Biochemist: What surface does this 86-residue minibinder cover on its target, a glutathione S-transferase from Pseudomonadota?

The target: MLQPSAPQPAVLYSFRRCPYAMRARMVVLASKLKIELRDILLKDKPAQMVAASPKATVPVLILEDGRVLEESLDIMLWAVSLNDPLSLYPDDDPTRFTIDELIAENDGPFKSALDQYKYHVRFPENSKENYRSEGEAFLAKLNERLREHPYLMGTQASLADIAIFPFIRQFANSDRDWFDASPYPNLHKWLNTWTTSEDYLNIMKKRPIWNEEAAPCYFPSLAQQVDS

The starting binder: MSRRSRKNQERFDRLLERRQMFREFIRFLAKKNGKPVNSAFYVFLARFVYSGDGDGPFPEEYAKEVGRDAFEFFRKAYKEFLRSRR

Computed backbone of the complex, before any changes:
Amino acid sequence: MLQPSAPQPAVLYSFRRCPYAMRARMVVLASKLKIELRDILLKDKPAQMVAASPKATVPVLILEDGRVLEESLDIMLWAVSLNDPLSLYPDDDPTRFTIDELIAENDGPFKSALDQYKYHVRFPENSKENYRSEGEAFLAKLNERLREHPYLMGTQASLADIAIFPFIRQFANSDRDWFDASPYPNLHKWLNTWTTSEDYLNIMKKRPIWNEEAAPCYFPSLAQQVDS
Amino acid sequence: MSRRSRKNQERFDRLLERRQMFREFIRFLAKKNGKPVNSAFYVFLARFVYSGDGDGPFPEEYAKEVGRDAFEFFRKAYKEFLRSRR
């Protein structure tokens, strides 16, 4: 067993615009946790990050006991396991199952369609519009769920909302005029709610790129806590 | 640390194990077939692994969702995966 010498607090390696890393930053705020945030460049990943996680993807969370979480949803589950004041992951198995299923649909088939749509030039065998159409089944499903309540699971937000909206944002930004005109008005309202929220604006602030000579960047910052 | 915090930590650890098992099974399938798992089956496989509390064979009702041929393939592959686990 390794001797614990974990940093205090936990350390999150993150790329600002990565939707998986956005999940991690959003859940830290929602769970009222504090971490050391290390913003990085994908073209210049720190050796410390790669040593801790050879997969070399973001986000990566290094816990105080030295354990490493390399998947964004694992980081989200870690956060709510420590503190869940907003009941993002309620202690109710049927509700958790539905949350998990929605996130799996996002991370699997929707993410695949999104990548082909966003990077359609790399996939010339089909048109951008055909790839977009492959993603629309999920958009329609989410839009229908949002007809009866403002969040994906009901009247309160859940991990499903936080896990999914960054990817819907990417889908929308691949062709903003199309998205704004699309027949998904409940989804439009829901996405706008999230992308104008105080927490979203906080996680999207640009921060200095981390290096081992820099002072730690704590997230959320004490100054930001007071201003908010 | 409170008793609720310990219970939540134990639940978190179990969820992590399930998620790791899913990732390993997906890699196993990809290696077995020489290609990535089809996106259309991803949700089904995630549901199976996440919902199982040590489930052995795939529940028979899944055949209706994925088709008989796919069901039998995944059921057999999962048995092989369990035998090969690390």
């Amino acid at each position: 067993m390794l001797q614990p010498s974990a940093p205090q607090p936990a350390v999150l390696y993150s790329f600002r615009r990565c939707p998986y890393a956005m999940r991690a930053r959003m859940v830290v705020l929602a769970s009222k946790l504090k971490i050391e945030l290390r913003d990085i460049l994908l073209k210049d990943k720190p050796a410390q990050m790669v040593a801790a996680s050879p997969k070399a993807t973001v986000p990566v969370l290094i816990l105080e006991d030295g354990r490493v979480l390399e998947e964004s949803l694992d980081i989200m589950l870690w956060a709510v396991s420590l503190n869940d004041p907003l009941s993002l992951y309620p202690d109710d198995d049927p509700t958790r199952f539905t949350i998990d299923e929605l996130i799996a649909e996002n991370d699997g088939p929707f993410k695949s369609a999104l990548d082909q749509y966003k990077y359609h030039v790399r996939f010339p065998e089909n048109s951008k519009e055909n790839y977009r159409s492959e993603g629309e089944a999920f958009l329609a499903k989410l839009n229908e769920r949002l007809r009866e309540h403002p969040y994906l699971m009901g009247t309160q937000a859940s991990l499903a909302d936080i896990a999914i909206f960054p990817f819907i944002r990417q889908f929308a930004n691949s062709d903003r005029d199309w998205f704004d005109a699309s027949p998904y008005p409940n989804l439009h309202k829901w996405l706008n709610t999230w992308t104008t929220s105080e927490d979203y604006l906080n996680i999207m602030k640009k921060r200095p790129i981390w290096n081992e000579e820099a002072a730690p960047c704590y997230f959320p910052s004490l100054a930001q806590q007071v201003d908010s | 640390m409170s008793r609720r915090s310990r219970k939540n930590q134990e639940r978190f650890d179990r969820l992590l194990e399930r998620r790791q098992m899913f990732r390993e099974f997906i890699r196993f399938l990809a290696k077995k077939n020489g290609k990535p798992v089809n996106s259309a089956f991803y949700v089904f496989l995630a549901r199976f692994v996440y919902s199982g509390d040590g489930d052995g064979p795939f529940p028979e009702e899944y055949a209706k969702e994925v088709g008989r041929d796919a069901f039998e393939f995944f059921r057999k592959a999962y048995k092989e995966f369990l035998r090969s686990r690390r």

Structural biologist: A largely helical face, where acidic side chains surround hydrophobic ones. Two binder helices lie across it. All the structures and binding outcomes we discuss are computed predictions, not measurements.

Biochemist: In the first trial, binder R3 sits in a loop without lasting target contact. Any binding penalty from R3→S?

Structural biologist: None predicted, and no bonus either. Serine also stays free of the target, so the starting design remains the running best.

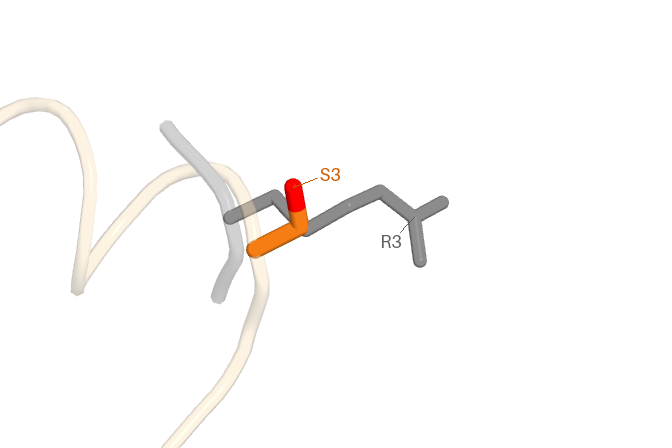
R3→S, with no target residue near enough to draw; close-ups show old side chains in gray, new ones in orange and target residues in blue. Here and below, any dashes link polar atoms that lie close in one sampled model; some don't hold up in repeat predictions, and the text doesn't count them.

Biochemist: On the binder's first helix, F12 lies against target L69, L77, W78 and S81, and L16 against D74. On its second, Y42 meets target G108, while R47 touches F97 and pairs with E101. With F12→W, L16→D, Y42→F and R47→K, is binding tightened or loosened?

Structural biologist: Greatly loosened, the prediction suggests. No reliable bound arrangement emerges. Aspartate beside target D74 may be repelled, but the four changes can't be separated.

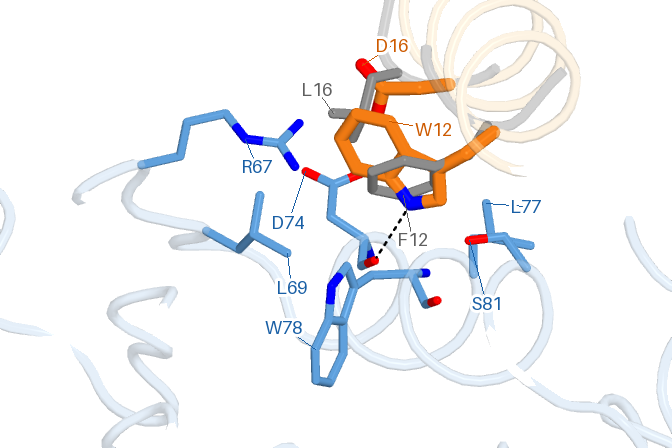
F12→W and L16→D, with target L69, D74, L77 and W78.

Biochemist: Binder R19 and R23 both form salt bridges with target D74, S39 hydrogen-bonds to target S112, and R47 pairs with target E101. Say we engineer in R19→A, R23→E, S39→P and R47→Q. Gain, loss, or no real change?

Structural biologist: A large predicted loss, with no dependable placement of the binder. Removing positive charges and adding a negative one plausibly suits this acidic face badly, though proline could also disturb the helix.

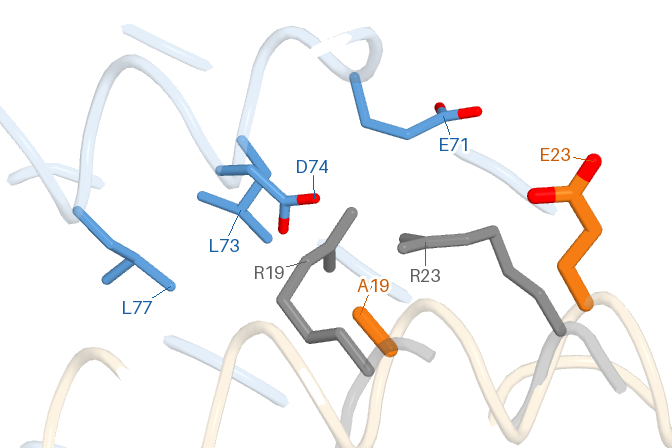
R23→E and R19→A laid onto the earlier pose, with target E71, L73, D74 and L77.

Biochemist: Binder S5, in the opening loop, has no steady partner. Is the S5→G variant a stronger binder than the running best?

Structural biologist: No, it's predicted to be equivalent. Glycine finds no partner either, and the starting design stands.

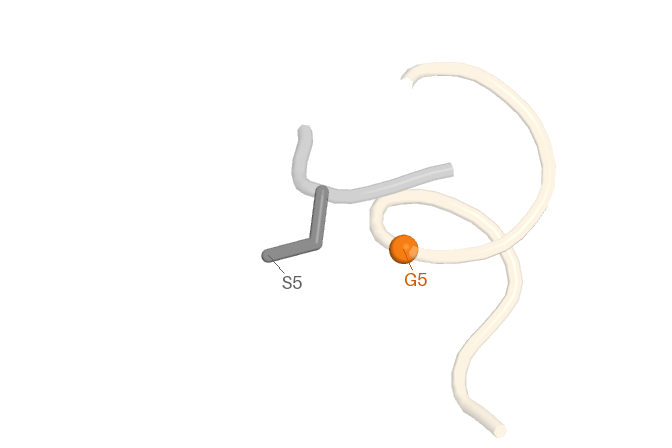
S5→G, with no target residue close enough to show.

Biochemist: Binder K7, in that loop, grazes target D91, and Y50, on the second helix, rests against target D100. Suppose K7→L and Y50→H are introduced. What happens to binding?

Structural biologist: It's expected to improve, and both carry forward. L7 has no stable contact, H50 only brushes target D100, and binder R19 loses its packing against target D74. The contacts don't explain the gain, and neither change can claim it alone.

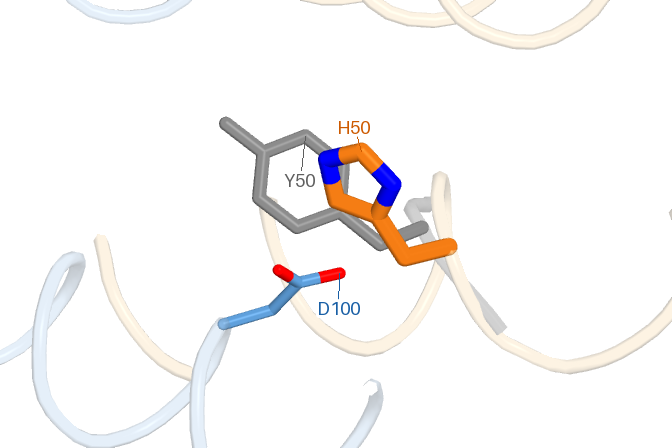
Y50→H, with target D100.

Biochemist: Binder L15, on the first helix, touches target L77, and V43, on the second, touches target P109. Do L15→R and V43→K weaken or strengthen the association?

Structural biologist: Neither, as modelled, so they aren't kept. R15 hydrogen-bonds to target Y89 and pairs with D93, but approaches the positive R96. K43 only skims target E101, A104 and E105. Attraction and repulsion may cancel.

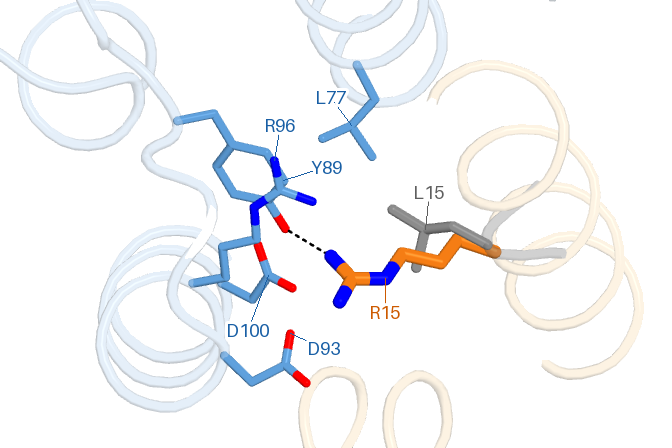
L15→R, with target L77, Y89, D93 and R96.

Biochemist: Binder D13, on the first helix, forms a salt bridge with target R67. Any binding penalty from D13→E?

Structural biologist: None; it's a predicted bonus, and E13 joins the running best. The bridge persists, although binder L16 loses touch with target L69. Glutamate's extra methylene may let the charges meet more comfortably.

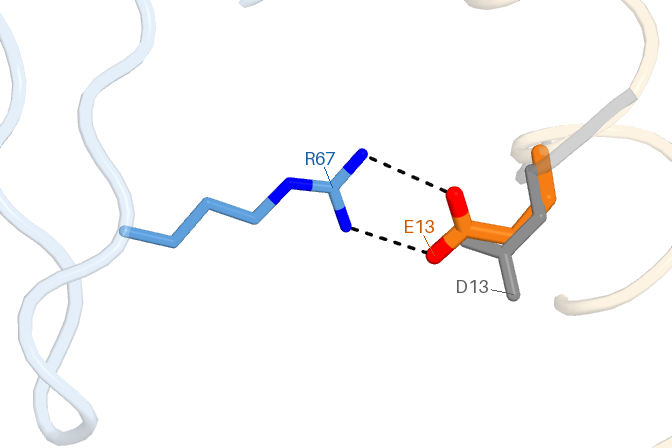
D13→E, with target R67.

Biochemist: Binder H50 now lies against target R96, F97 and D100, hydrogen-bonding to the last. With H50→R, is binding tightened or loosened?

Structural biologist: Seemingly neither, in the prediction, so histidine stays. Arginine touches target F97 and D100 and bridges to E101, while binder Y42 and V43 reach target A104. One polar interaction apparently substitutes for another.

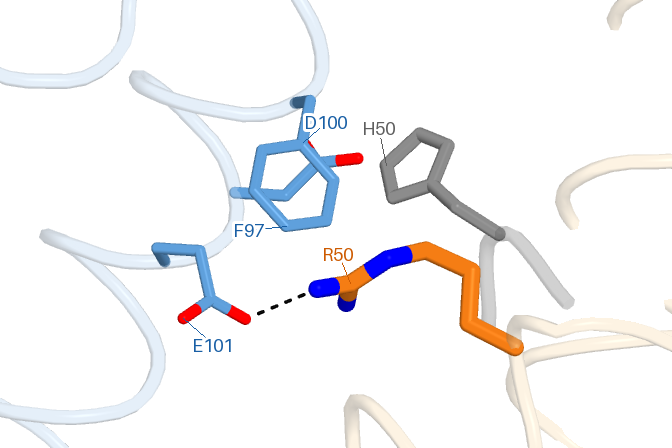
H50→R, the old binder laid onto the new pose, with target F97, D100 and E101.

Biochemist: Binder L16 touches target D74, while R23 lies against target E71 and pairs with D74. Say we engineer in L16→F and R23→Y. Gain, loss, or no real change?

Structural biologist: No real change is predicted, and neither is kept. F16 adds target L69, and binder Q20 hydrogen-bonds to target D74. But Y23 gives up the salt bridge, and binder L15 and H50 lose packing against target L77 and D100, respectively. The effects may offset each other.

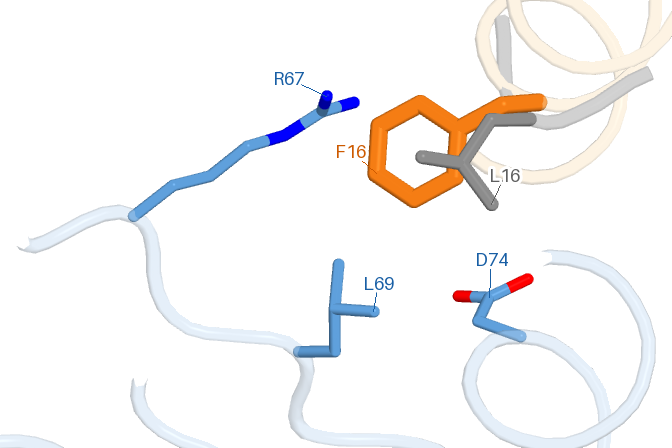
L16→F, with target R67, L69 and D74.

Biochemist: On the binder's second helix, S39 meets target G108, and A46 nestles among target F97, D100 and E101. Is the variant with S39→G and A46→G stronger than the running best?

Structural biologist: No, it's predicted to be weaker. G39 just grazes target P109, and G46 has no lasting contact. Glycines remove packing surface and tend to destabilize helices; either effect could matter.

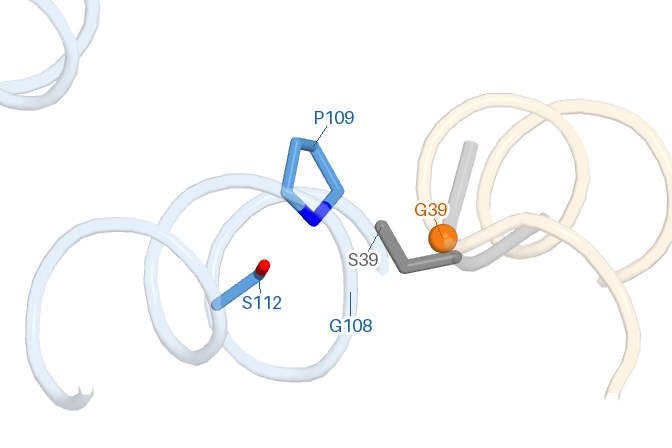
S39→G, with target G108, P109 and S112.

Biochemist: Binder R11, on the first helix, pairs with target D91 but sits near the like-charged R96. Suppose R11→N is introduced. What happens?

Structural biologist: Predicted binding weakens sharply. Asparagine makes no steady contact. The long, positive side chain seems worth much more than any repulsion it incurs.

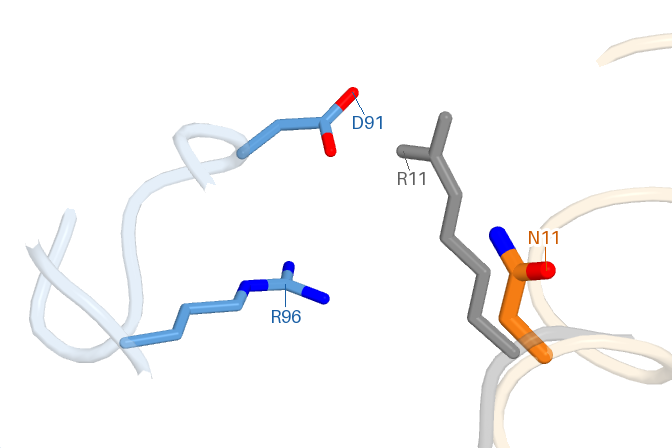
R11→N, with target D91 and R96.

Biochemist: Binder L16 still rests against target D74. Does L16→I weaken or strengthen the association?

Structural biologist: Weakens it, as computed. Isoleucine keeps target D74 and adds L77, so the contacts offer no explanation. Branching close to the backbone may suit this helix less well.

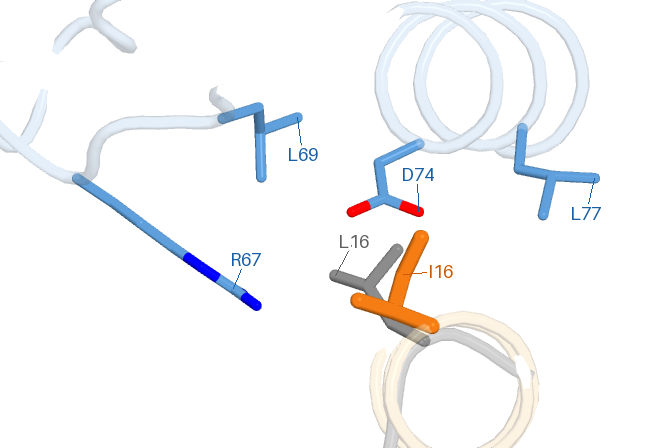
L16→I, with target R67, L69, D74 and L77.

Biochemist: Binder V49, on the second helix, hardly reaches target D100. Any binding penalty from V49→R?

Structural biologist: Yes, a predicted penalty. Arginine lies against target D100 and forms a salt bridge, but binder H50 loses its packing there. The neighbors may compete for one partner.

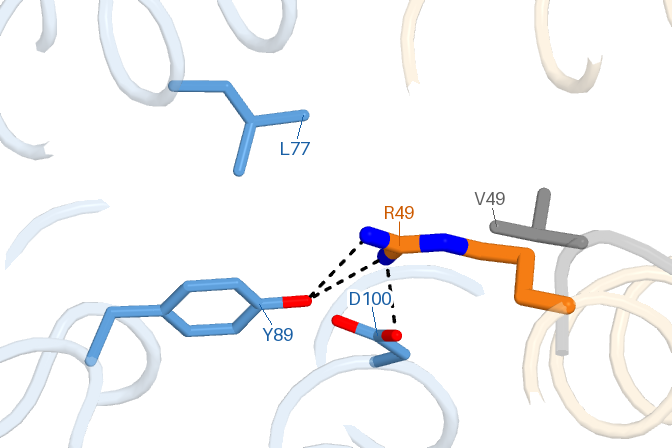
V49→R, with target L77, Y89 and D100.

Biochemist: Binder R19 touches target L73 and pairs with D74, while Y42 covers target G108. With R19→H and Y42→T, is binding tightened or loosened?

Structural biologist: Much loosened, by the look of the prediction. The binder shifts. H19 touches target L73, L77 and D100 without the salt bridge, T42 has no steady partner, and binder R47 leaves target F97. Lost charge, lost bulk or both could be responsible.

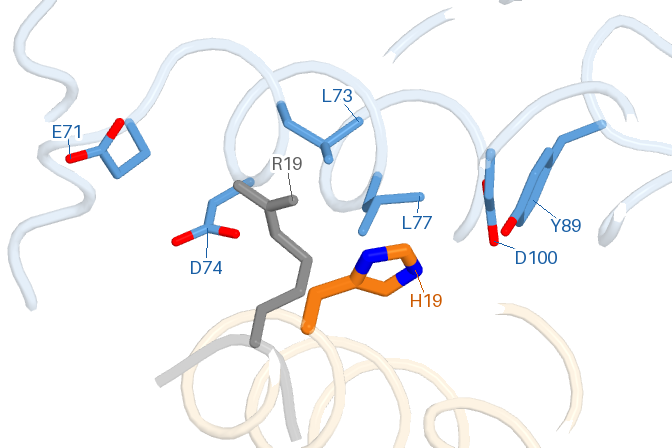
R19→H, with target L73, D74, L77 and D100.

Biochemist: Binder loop residues R3 and R6 have no steady partners, F12 sits on target L77, W78 and S81, and Y42 on target G108. Say we engineer in R3→S, R6→S, F12→L and Y42→M. Gain, loss, or no real change?

Structural biologist: A predicted gain, and all four carry forward. L12 and M42 keep the same partners, while the loop settles onto the target. S3 hydrogen-bonds to the backbone of target L82, and S6 to target R96 and the D91 backbone. Binder R4 and S5 add bonds to the target backbone at D84, V80 and S81, though binder R11 loses its bridge to target D91. Smaller side chains may let the loop approach, but no single change earns the credit; R3→S alone made no difference earlier.

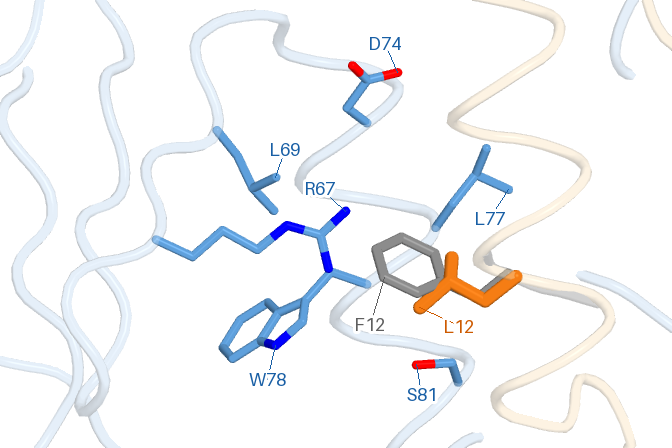
F12→L, with target L69, L77, W78 and S81.

Biochemist: Binder E13 pairs with target R67, and L16 touches target D74. Is the variant with E13→Q and L16→F stronger than the running best?

Structural biologist: No, far weaker in the prediction. Q13 loses the bridge, F16 adds target L69, and the binder moves. Binder R4 and S5 lose hydrogen bonds, although its N8 and Q9 gain some. Since L16→F was tolerated alongside R23→Y, I suspect the missing charge, but this trial doesn't isolate it.

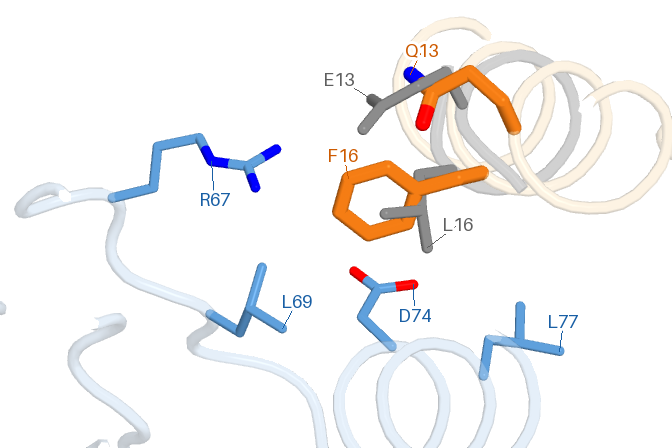
L16→F and E13→Q, with target R67, L69, D74 and L77.

Biochemist: Binder A46 fits against target F97, D100 and E101. Does A46→V weaken or strengthen the association?

Structural biologist: Weakens it, as modelled. Valine keeps those neighbors, but binder R4, S5 and S6 lose hydrogen bonds to the target. Extra bulk in a snug site may nudge the binder enough to disturb its loop.

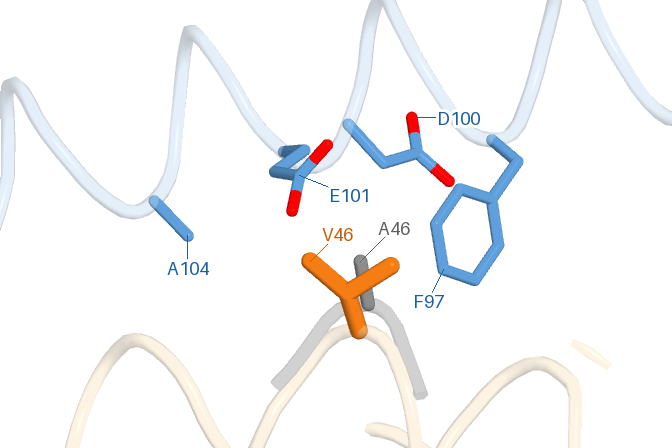
A46→V, with target F97, D100, E101 and A104.

Biochemist: Binder A40, on the second helix, lightly brushes target P109. Does A40→L weaken or strengthen the association?

Structural biologist: Neither, by prediction, so alanine stays. Leucine makes fuller contact with target P109, perhaps too near the interface's edge to matter.

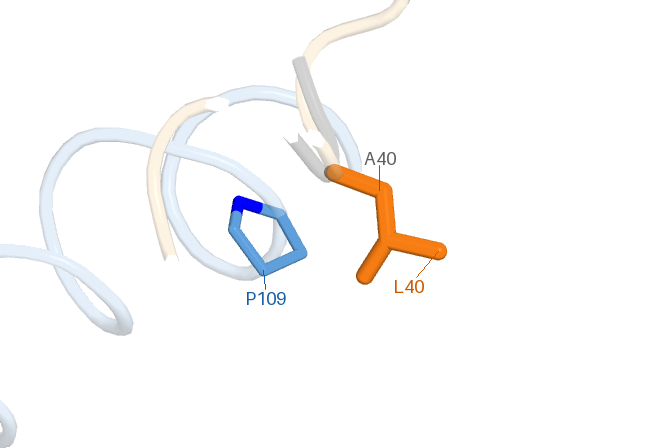
A40→L, with target P109.

Biochemist: Which design comes out best overall?

Structural biologist: The one carrying R3→S, R6→S, K7→L, F12→L, D13→E, Y42→M and Y50→H. Its predicted binding is far better than the starting design's, and its interface is modelled with confidence.

Its sequence: MSSRSSLNQERLERLLERRQMFREFIRFLAKKNGKPVNSAFMVFLARFVHSGDGDGPFPEEYAKEVGRDAFEFFRKAYKEFLRSRR

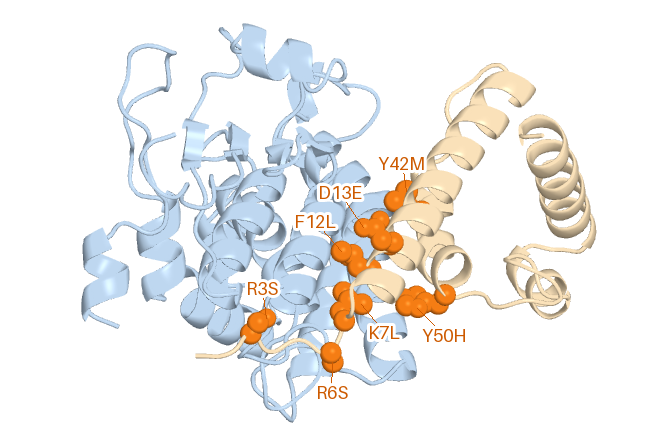
The whole final complex, target in pale blue and binder in pale orange, with side chains that differ from the start as orange spheres.

Biochemist: So what does this target want from a binder?

Structural biologist: The predictions favor matched charges around a hydrophobic patch. On the binder's first helix, that means glutamate at 13 for target R67, arginine at 11 for target D91 or D93, and arginines at 19 and 23 for target D74, though 23 looks negotiable. Binder leucines 7, 12 and 15 gather around target L77, and leucine is preferred to isoleucine at 16. The opening loop, with serines at 3, 5 and 6, hydrogen-bonds to the target's backbone.

On the second helix, they favor alanine at 46 against target F97, D100 and E101, and histidine or arginine at 50 near target D100. Position 42 probably needs enough length to reach target G108, as methionine has.

They argue against shortening and neutralizing binder R11, enlarging A46 to valine, or placing arginine at 49. Less certainly, because those changes came in groups, they discourage acids facing target D74, removing the charge at binder 13 or 19, and glycines in the second helix. An added contact is no assurance of better predicted binding, especially when it displaces an existing one.